Scientist: The target is a DUF2188 domain-containing protein from Actinomycetes: MATSVTHEVWIELCSGGRAFVGQEIATRAEASAIANTWIRIARDEPDGMHETMTGSGIVVRGSAIVAVRVQKEVPRRPLAPPRDGSWL

The starting nanobody, numbered sequentially rather than by an antibody scheme, is: QVQLQESGGGLVQAGSSLRLACAATGSIYSIPVMGWYRQAPGKQRGMVAIIDDEGNTSYADSVKGRFTISRDNAKNTVYLQMNSLKPEDTATYYCHAYILTKRGGVYTLHLYWGQGTQVTVSS

Modelled complex:
């Protein structure tokens, strides 16, 4: 097995723009859980400020989110975990 | 700052059981999904089991019926009960979580990995 399917999650904004909120997600189940989180943000946290991707600098208010989508990416190999586990 | 810490690995005979635990600590707002991946030497890392914050689970075909994932949201801890262990289950098991944190009034969702715990199943 040379490749695996990854998934992305993105949001549509009331302005008409789009932003990724998750990329390179190994399983559909994880992508769906992330999408559900963003659906709850839009519903329950309309005044909250949320960075779309870590380090993107793109911050959206929950009330600006009008749709959340899960989509497959091109197939790719899963990446190895960090050798030392220091992702903090 | 967020950390994941695994425990519960070890060396056991085929047919035995082990229970892994992974606790998430630090400034955590919520954890949409937690799970376990594993990697044997020379093989690709693969999903073993995942559980979302509503209790929905997903398992690799090779472990269905033998492994059970669960979580304790009050402790931010995920567990993997591994029954009927086989030599093929020998691997380093990594805790895996998407965790929402809040800093300066801004929420950010990020992927965290544990350091890994060794499970070795002898025949």
């Amino acid at each position: 097995m040379a490749t695996s399917v990854t998934h992305e999650v993105w949001i549509e904004l009331c302005s008409g723009g789009r932003a990724f909120v998750g990329q390179e997600i190994a399983t559909r189940a994880e992508a769906s859980a992330i999408a559900n989180t963003w659906i709850r943000i839009a519903r329950d946290e309309p005044d909250g400020m949320h960075e779309t991707m870590t380090g993107s600098g793109i911050v959206v208010r929950g009330s600006a989110i009008v749709a959340v989508r899960v989509q497959k990416e091109v197939p790719r190999r899963p990446l190895a975990p960090p050798r030392d586990g220091s992702w903090l | 700052q967020v950390q994941l810490q695994e425990s519960g690995g070890g060396l056991v005979q085929a047919g035995s059981s082990l229970r892994l635990a992974c606790a998430a600590t630090g400034s955590i707002y919520s954890i949409p999904v937690m799970g376990w991946y594993r990697q044997a030497p020379g093989k690709q890392r693969g999903m073993v089991a995942i559980i979302d914050d509503e209790g929905n689970t997903s398992y690799a075909d090779s472990v269905k019926g033998r492994f059970t994932i669960s979580r304790d949201n009050a402790k931010n801890t995920v567990y993997l009960q591994m029954n009927s262990l086989k030599p093929e289950d020998t691997a380093t098991y990594y805790c895996h979580a998407y965790i929402l944190t809040k800093r300066g009034g801004v929420y950010t969702l990020h992927l965290y990995w544990g350091q890994g715990t060794q499970v070795t199943v002898s025949s």

All structures and outcomes here are predictions from models, with no experimental test behind them.

The first mutant is Y107K, in the binder's CDR3. Y107 rests against target H50 and forms backbone hydrogen bonds with target M49 and E51. What does lysine do?

Colleague: It is predicted to be helpful, and this mutant becomes the template, the design that further mutations build on. K107 keeps those contacts and adds a salt bridge to target E45, which loses its hydrogen bond to binder Y29. The charge pair is probably worth more than the bond it displaces.

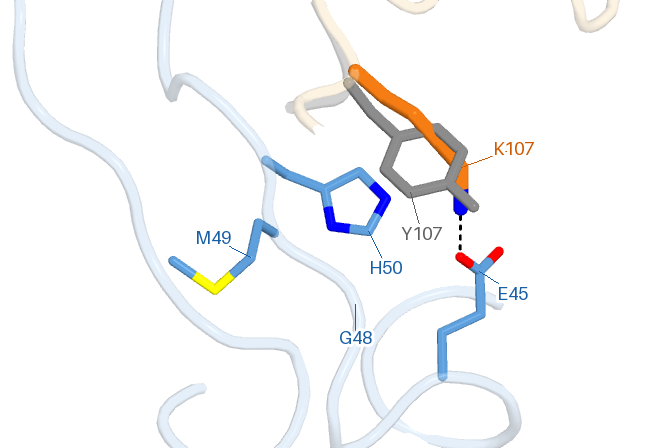
Y107K, with the old side chain in gray, the new one in orange, and target E45, G48, M49 and H50 in blue. Only one of the repeated predictions is pictured each time, with dashes for its possible hydrogen bonds; the text goes by what most predictions agree on, which may be fewer bonds.

Scientist: H110, also in CDR3, both touches target T54 and hydrogen-bonds to it. How does H110L fare?

Colleague: That one is predicted to be harmful. Leucine still lies against T54, but its side chain cannot form a hydrogen bond, which may account for the loss. Histidine stays.

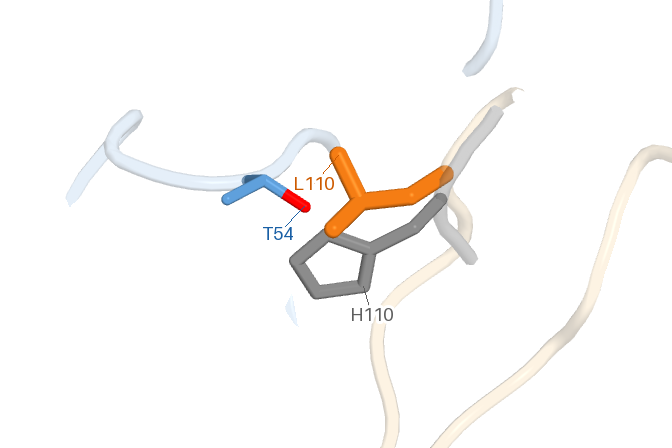
H110L beside target T54.

Scientist: What about Y98H? This CDR3 tyrosine lies against E30 and I34 on the target's helix.

Colleague: The swap is predicted to be harmful. Histidine keeps the I34 contact and hydrogen-bonds to E30 instead of packing against it. The new bond seemingly fails to make up for a smaller ring covering less of the helix.

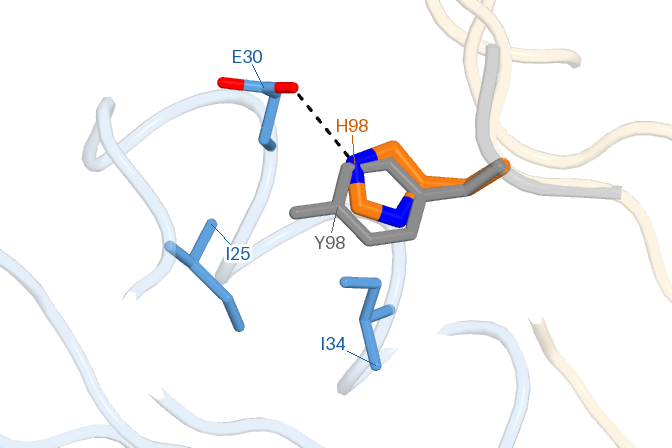
Y98H with target I25, E30 and I34.

Scientist: In CDR1, P32 sits against target T37. What happens with P32Q?

Colleague: It is predicted to be harmless, but without a gain it is not carried forward. Glutamine keeps the contact and adds hydrogen bonds to target T37 and R40. The cost of immobilizing a flexible side chain and stripping away its water may cancel their value.

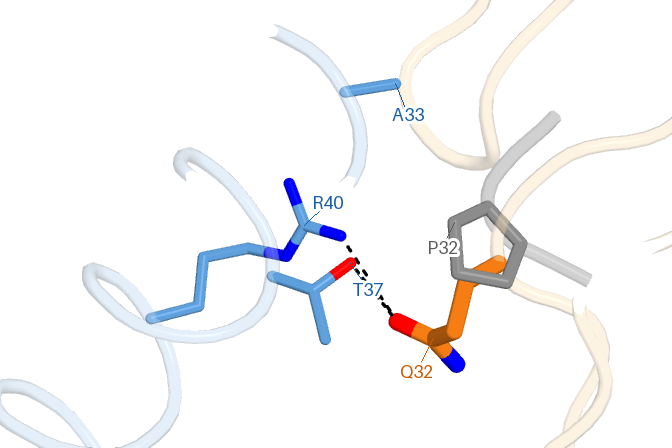
P32Q near target A33, T37 and R40.

Scientist: G105 in CDR3 only grazes target M49. Does G105H change anything?

Colleague: The predicted effect is neutral, so glycine remains. Histidine also just brushes M49, suggesting that the added ring finds little to engage.

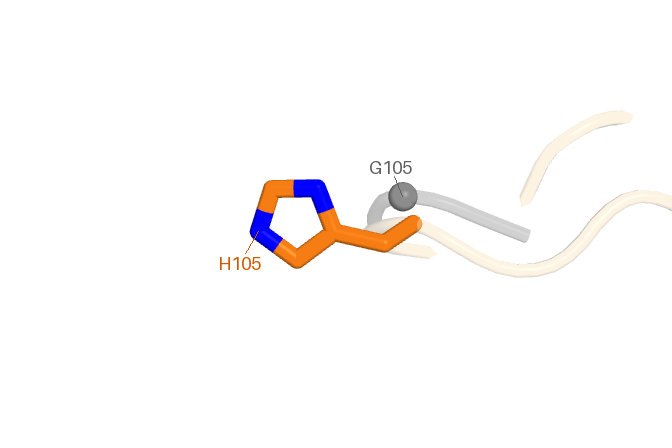
G105H, with no target residue near enough to draw.

Scientist: Its neighbor V106 nestles among target M49, H50, E51 and V59. What does V106K do?

Colleague: It is predicted to be very harmful. Lysine lies along E51 and forms a salt bridge with it, and binder Y29 regains its bond to target E45, but the contacts with M49, H50 and V59 disappear. This patch of target strands apparently needs nonpolar packing more than another charge pair.

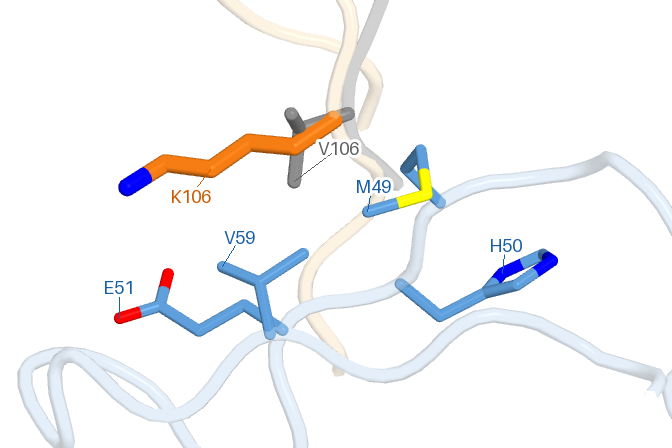
V106K among target M49, H50, E51 and V59.

Scientist: In the template, the binder's CDR2 residue I50 touches target T27 and E30. And I50K?

Colleague: This is also predicted to be very harmful. The binder no longer has a reliable modelled placement, so there are no new contacts to interpret. Burying a charge where a hydrophobic side chain sat may be costly even with E30 nearby, but that is conjecture.

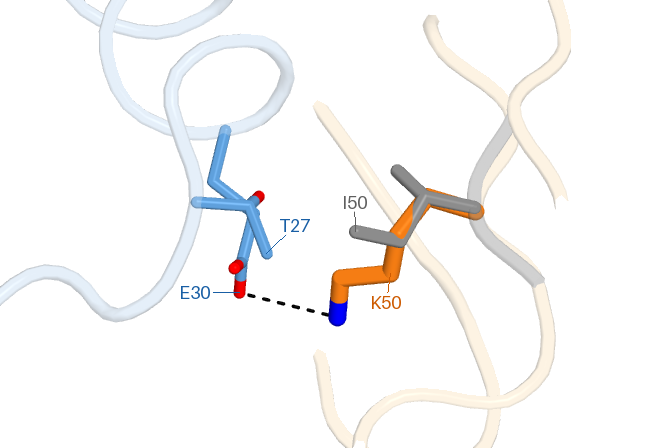
I50K with target T27 and E30.

Scientist: Back in CDR3, L109 contacts target I34 and has a backbone hydrogen bond to target T54. How about L109R?

Colleague: Arginine is predicted to be harmful here. It leaves I34, lies against target W38 and hydrogen-bonds to target H50, while its backbone bonds to T54. The whole binder shifts: its Y98 gains a bond to W38, among other additions, but its V106 and T108 lose packing against H50 and T54, respectively. Accommodating the long, charged side chain probably disturbs the loop's fit.

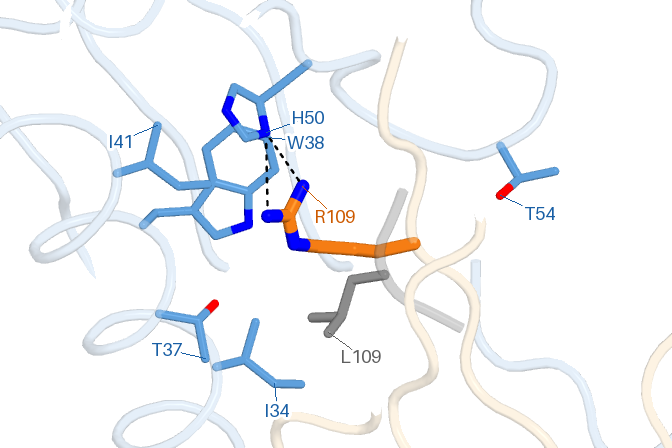
L109R with target I34, T37, W38, I41, H50 and T54.

Scientist: What does G105S do at the glycine that skims target M49?

Colleague: Serine is predicted to be harmless, and the template is unchanged. Like histidine, it hardly reaches M49, so this position seems to contribute little.

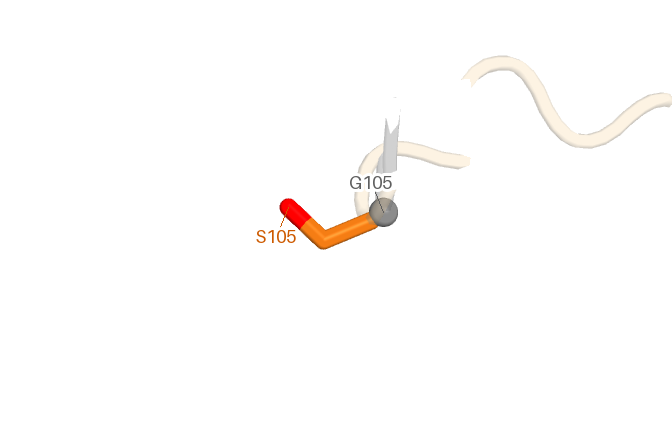
G105S, with no target residue close enough to show.

Scientist: And L109V, again replacing the leucine that touches target I34 and bonds to target T54?

Colleague: It comes out neutral in the predictions and is not adopted. Valine trades I34 for target W38 and T52, and its backbone pairs with those of target E51 and T54. Binder Y98 gains contact with target V21 and loses it with E30. This looks like an exchange of roughly equivalent contacts.

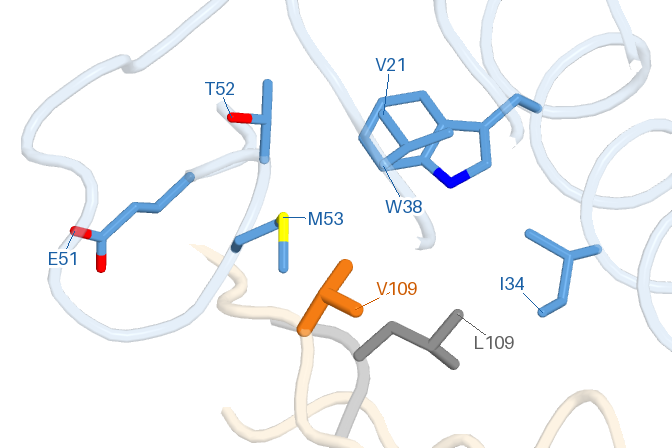
L109V with target V21, I34, W38, E51, T52 and M53.

Scientist: L109P starts from that same leucine, with the same contacts. What is the outcome?

Colleague: Proline is predicted to be helpful, making Y107K+L109P the template. It settles against target T52 and M53 and has a backbone bond to target T54. The binder's framework Y37 gains a hydrogen bond to target T27, while its H110 loses the one to T54. Arginine and valine also bond to T54's backbone, so the advantage more likely comes from the ring holding CDR3 in a suitable shape.

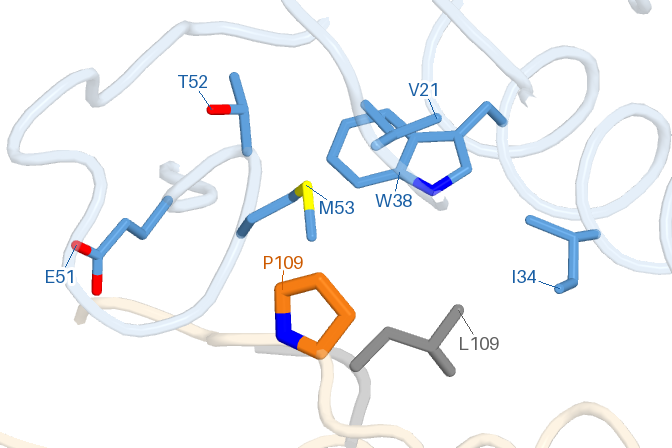
L109P with target V21, I34, W38, E51, T52 and M53.

Scientist: L111 in CDR3 lightly brushes target Q23, I25, E30 and I34. What about L111V?

Colleague: Shortening it is predicted to be harmless, with no gain to carry forward. Valine makes no consistent target contact. Binder H110 recovers its bond to target T54, while binder Y37 loses packing against target A26 and T27. The leucine's glancing contacts probably count for little.

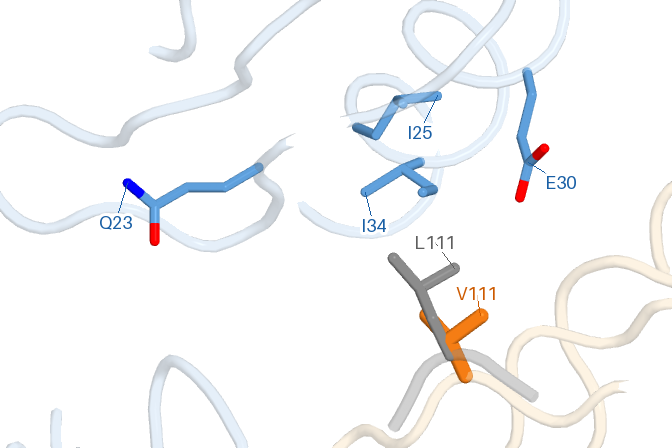
L111V near target Q23, I25, E30 and I34.

Scientist: And L111P, at that same loosely engaged leucine?

Colleague: Again the prediction is neutral, and leucine stays. Proline has no lasting contact either. The binder's H110 bond returns, and its Y37 lets go of target T27. Whatever proline offers at 109 appears specific to that position.

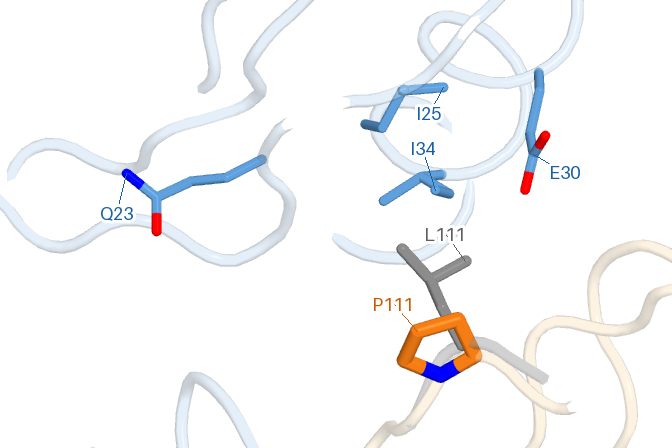
L111P near target Q23, I25, E30 and I34.

Scientist: How does V106I fare, given the valine's contacts with target M49, H50, E51 and V59?

Colleague: It is predicted to be harmless, though no better than the template. Isoleucine loses M49 but holds the rest. Set beside lysine, it suggests that the site accepts a little more bulk if the side chain stays nonpolar.

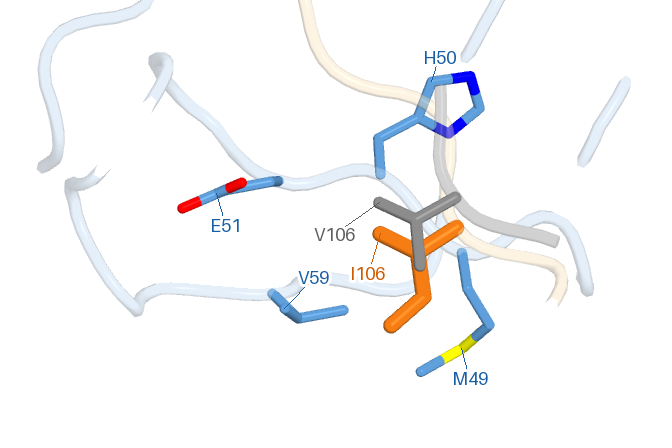
V106I among target M49, H50, E51 and V59.

Scientist: V33I makes the same substitution in CDR1, where the valine touches target A33. What follows?

Colleague: The mutation is predicted to be neutral and is left out. Isoleucine reaches target E30 as well as A33. Elsewhere, binder Y29 regains its bond to target E45 while binder Y37 loses target T27, so the gains and losses may offset each other.

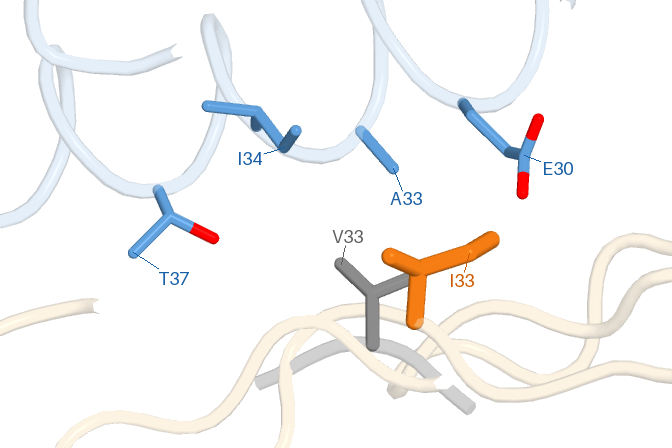
V33I beside target E30, A33, I34 and T37.

Scientist: In the current template, Y98 lies against target I34 and hydrogen-bonds to target W38 and the backbone of V21. What does Y98H do in this setting?

Colleague: Once more it is predicted to be harmful. Histidine keeps I34 and both touches and bonds to target E30, but gives up the bonds to V21 and W38. It is probably too short to reach the partners of tyrosine's hydroxyl.

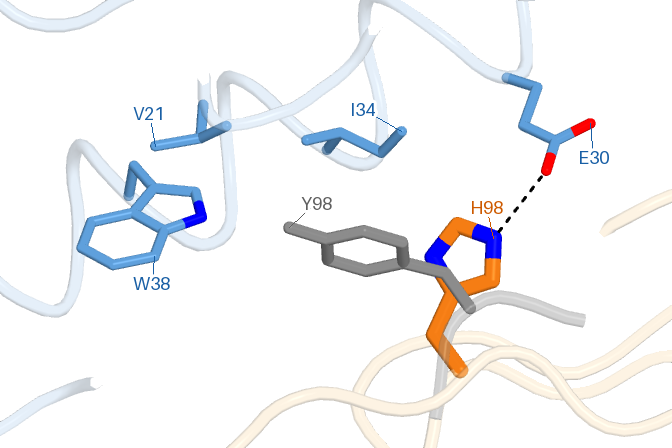
Y98H with target V21, E30, I34 and W38.

Scientist: L100 in CDR3 has no consistent contact with the target. What about L100R?

Colleague: It is predicted to be helpful, and the template becomes L100R+Y107K+L109P. Arginine lies against target I41, forms a salt bridge with target E45 and hydrogen-bonds to target H50. Binder Y98 exchanges its bond to target V21 for packing against T37, and binder H110 bonds to target T54 again. Arginine likely suits this spot because its long stem can cover a nonpolar residue while its charged tip reaches polar partners.

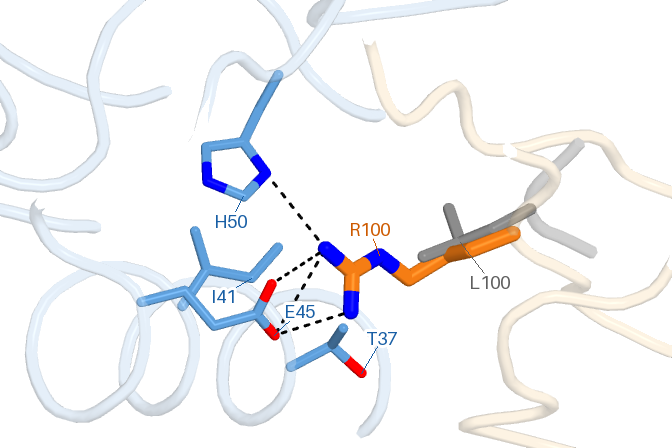
L100R with target T37, I41, E45 and H50.

Scientist: Binder V106 now touches target M49, E51 and V59. How does V106I do on this template?

Colleague: As before, it is predicted to be harmless and is not kept. Isoleucine retains E51 and V59 and loses M49, so the extra carbon seems to buy nothing.

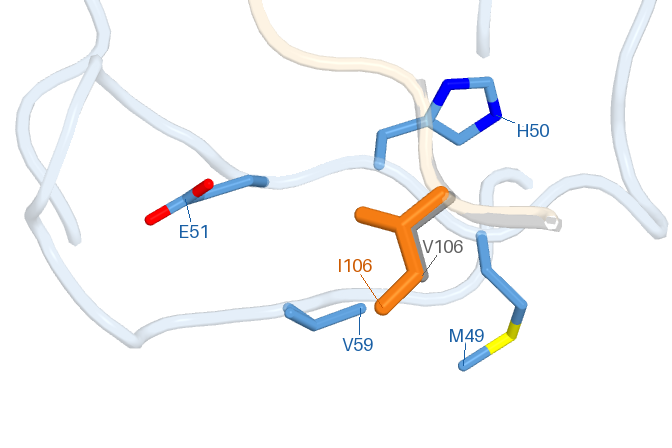
V106I beside target M49, H50, E51 and V59.

Scientist: And Y98A? The tyrosine now rests on target I34 and T37 and bonds to target W38.

Colleague: Removing the ring is predicted to be very harmful. Alanine keeps only I34, and added packing by binder K107 and P109 does not compensate. Together with the histidine mutants, this suggests that both ring bulk and polar reach matter.

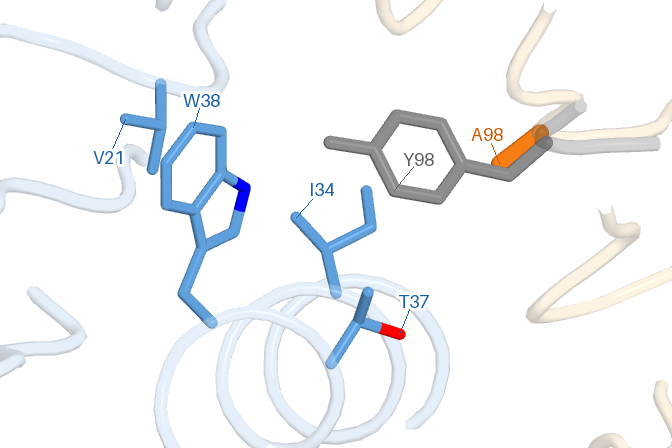
Y98A with target V21, I34, T37 and W38.

Scientist: Which design is best overall?

Colleague: L100R+Y107K+L109P, which is predicted to be far better than the start and has a confidently modelled interface: QVQLQESGGGLVQAGSSLRLACAATGSIYSIPVMGWYRQAPGKQRGMVAIIDDEGNTSYADSVKGRFTISRDNAKNTVYLQMNSLKPEDTATYYCHAYIRTKRGGVKTPHLYWGQGTQVTVSS

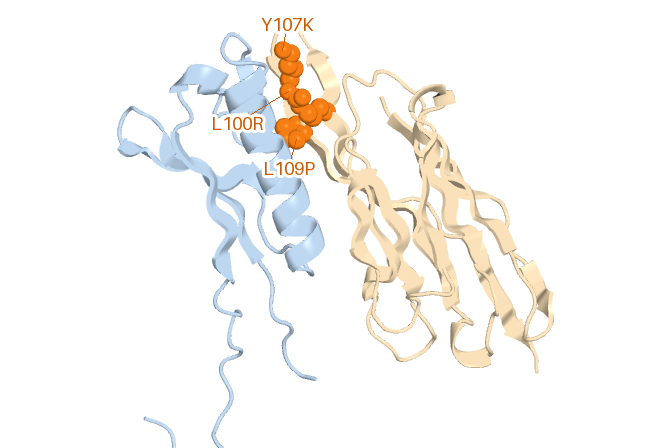
The final complex, with the target in pale blue, the binder in pale orange and the mutated side chains as orange spheres.

Scientist: So what does this target want from a binder?

Colleague: The predictions favor a CDR3 that spans the target's helix and its M49 to T54 stretch. That means tyrosine at 98 against the helix, arginine at 100 and lysine at 107 beside target E45, valine or isoleucine at 106, proline at 109, and a hydrogen-bonding side chain such as histidine at 110. In CDR2, they favor keeping the nonpolar I50.

Other modelled contacts persist but are not probed by mutation: binder Y37 and H96 bond to target E30, binder D53 and E54 pair with target R40, and binder T108 bonds to target E51. Binder positions 32, 33, 105 and 111 tolerate the substitutions tried, without benefit.

The predictions argue against shrinking the binder's Y98, and against lysine at 50 or 106, arginine at 109 or leucine at 110. Positive charge is favored where it reaches target E45 while preserving existing contacts, and disfavored where it displaces nonpolar packing, even with an acidic residue close by.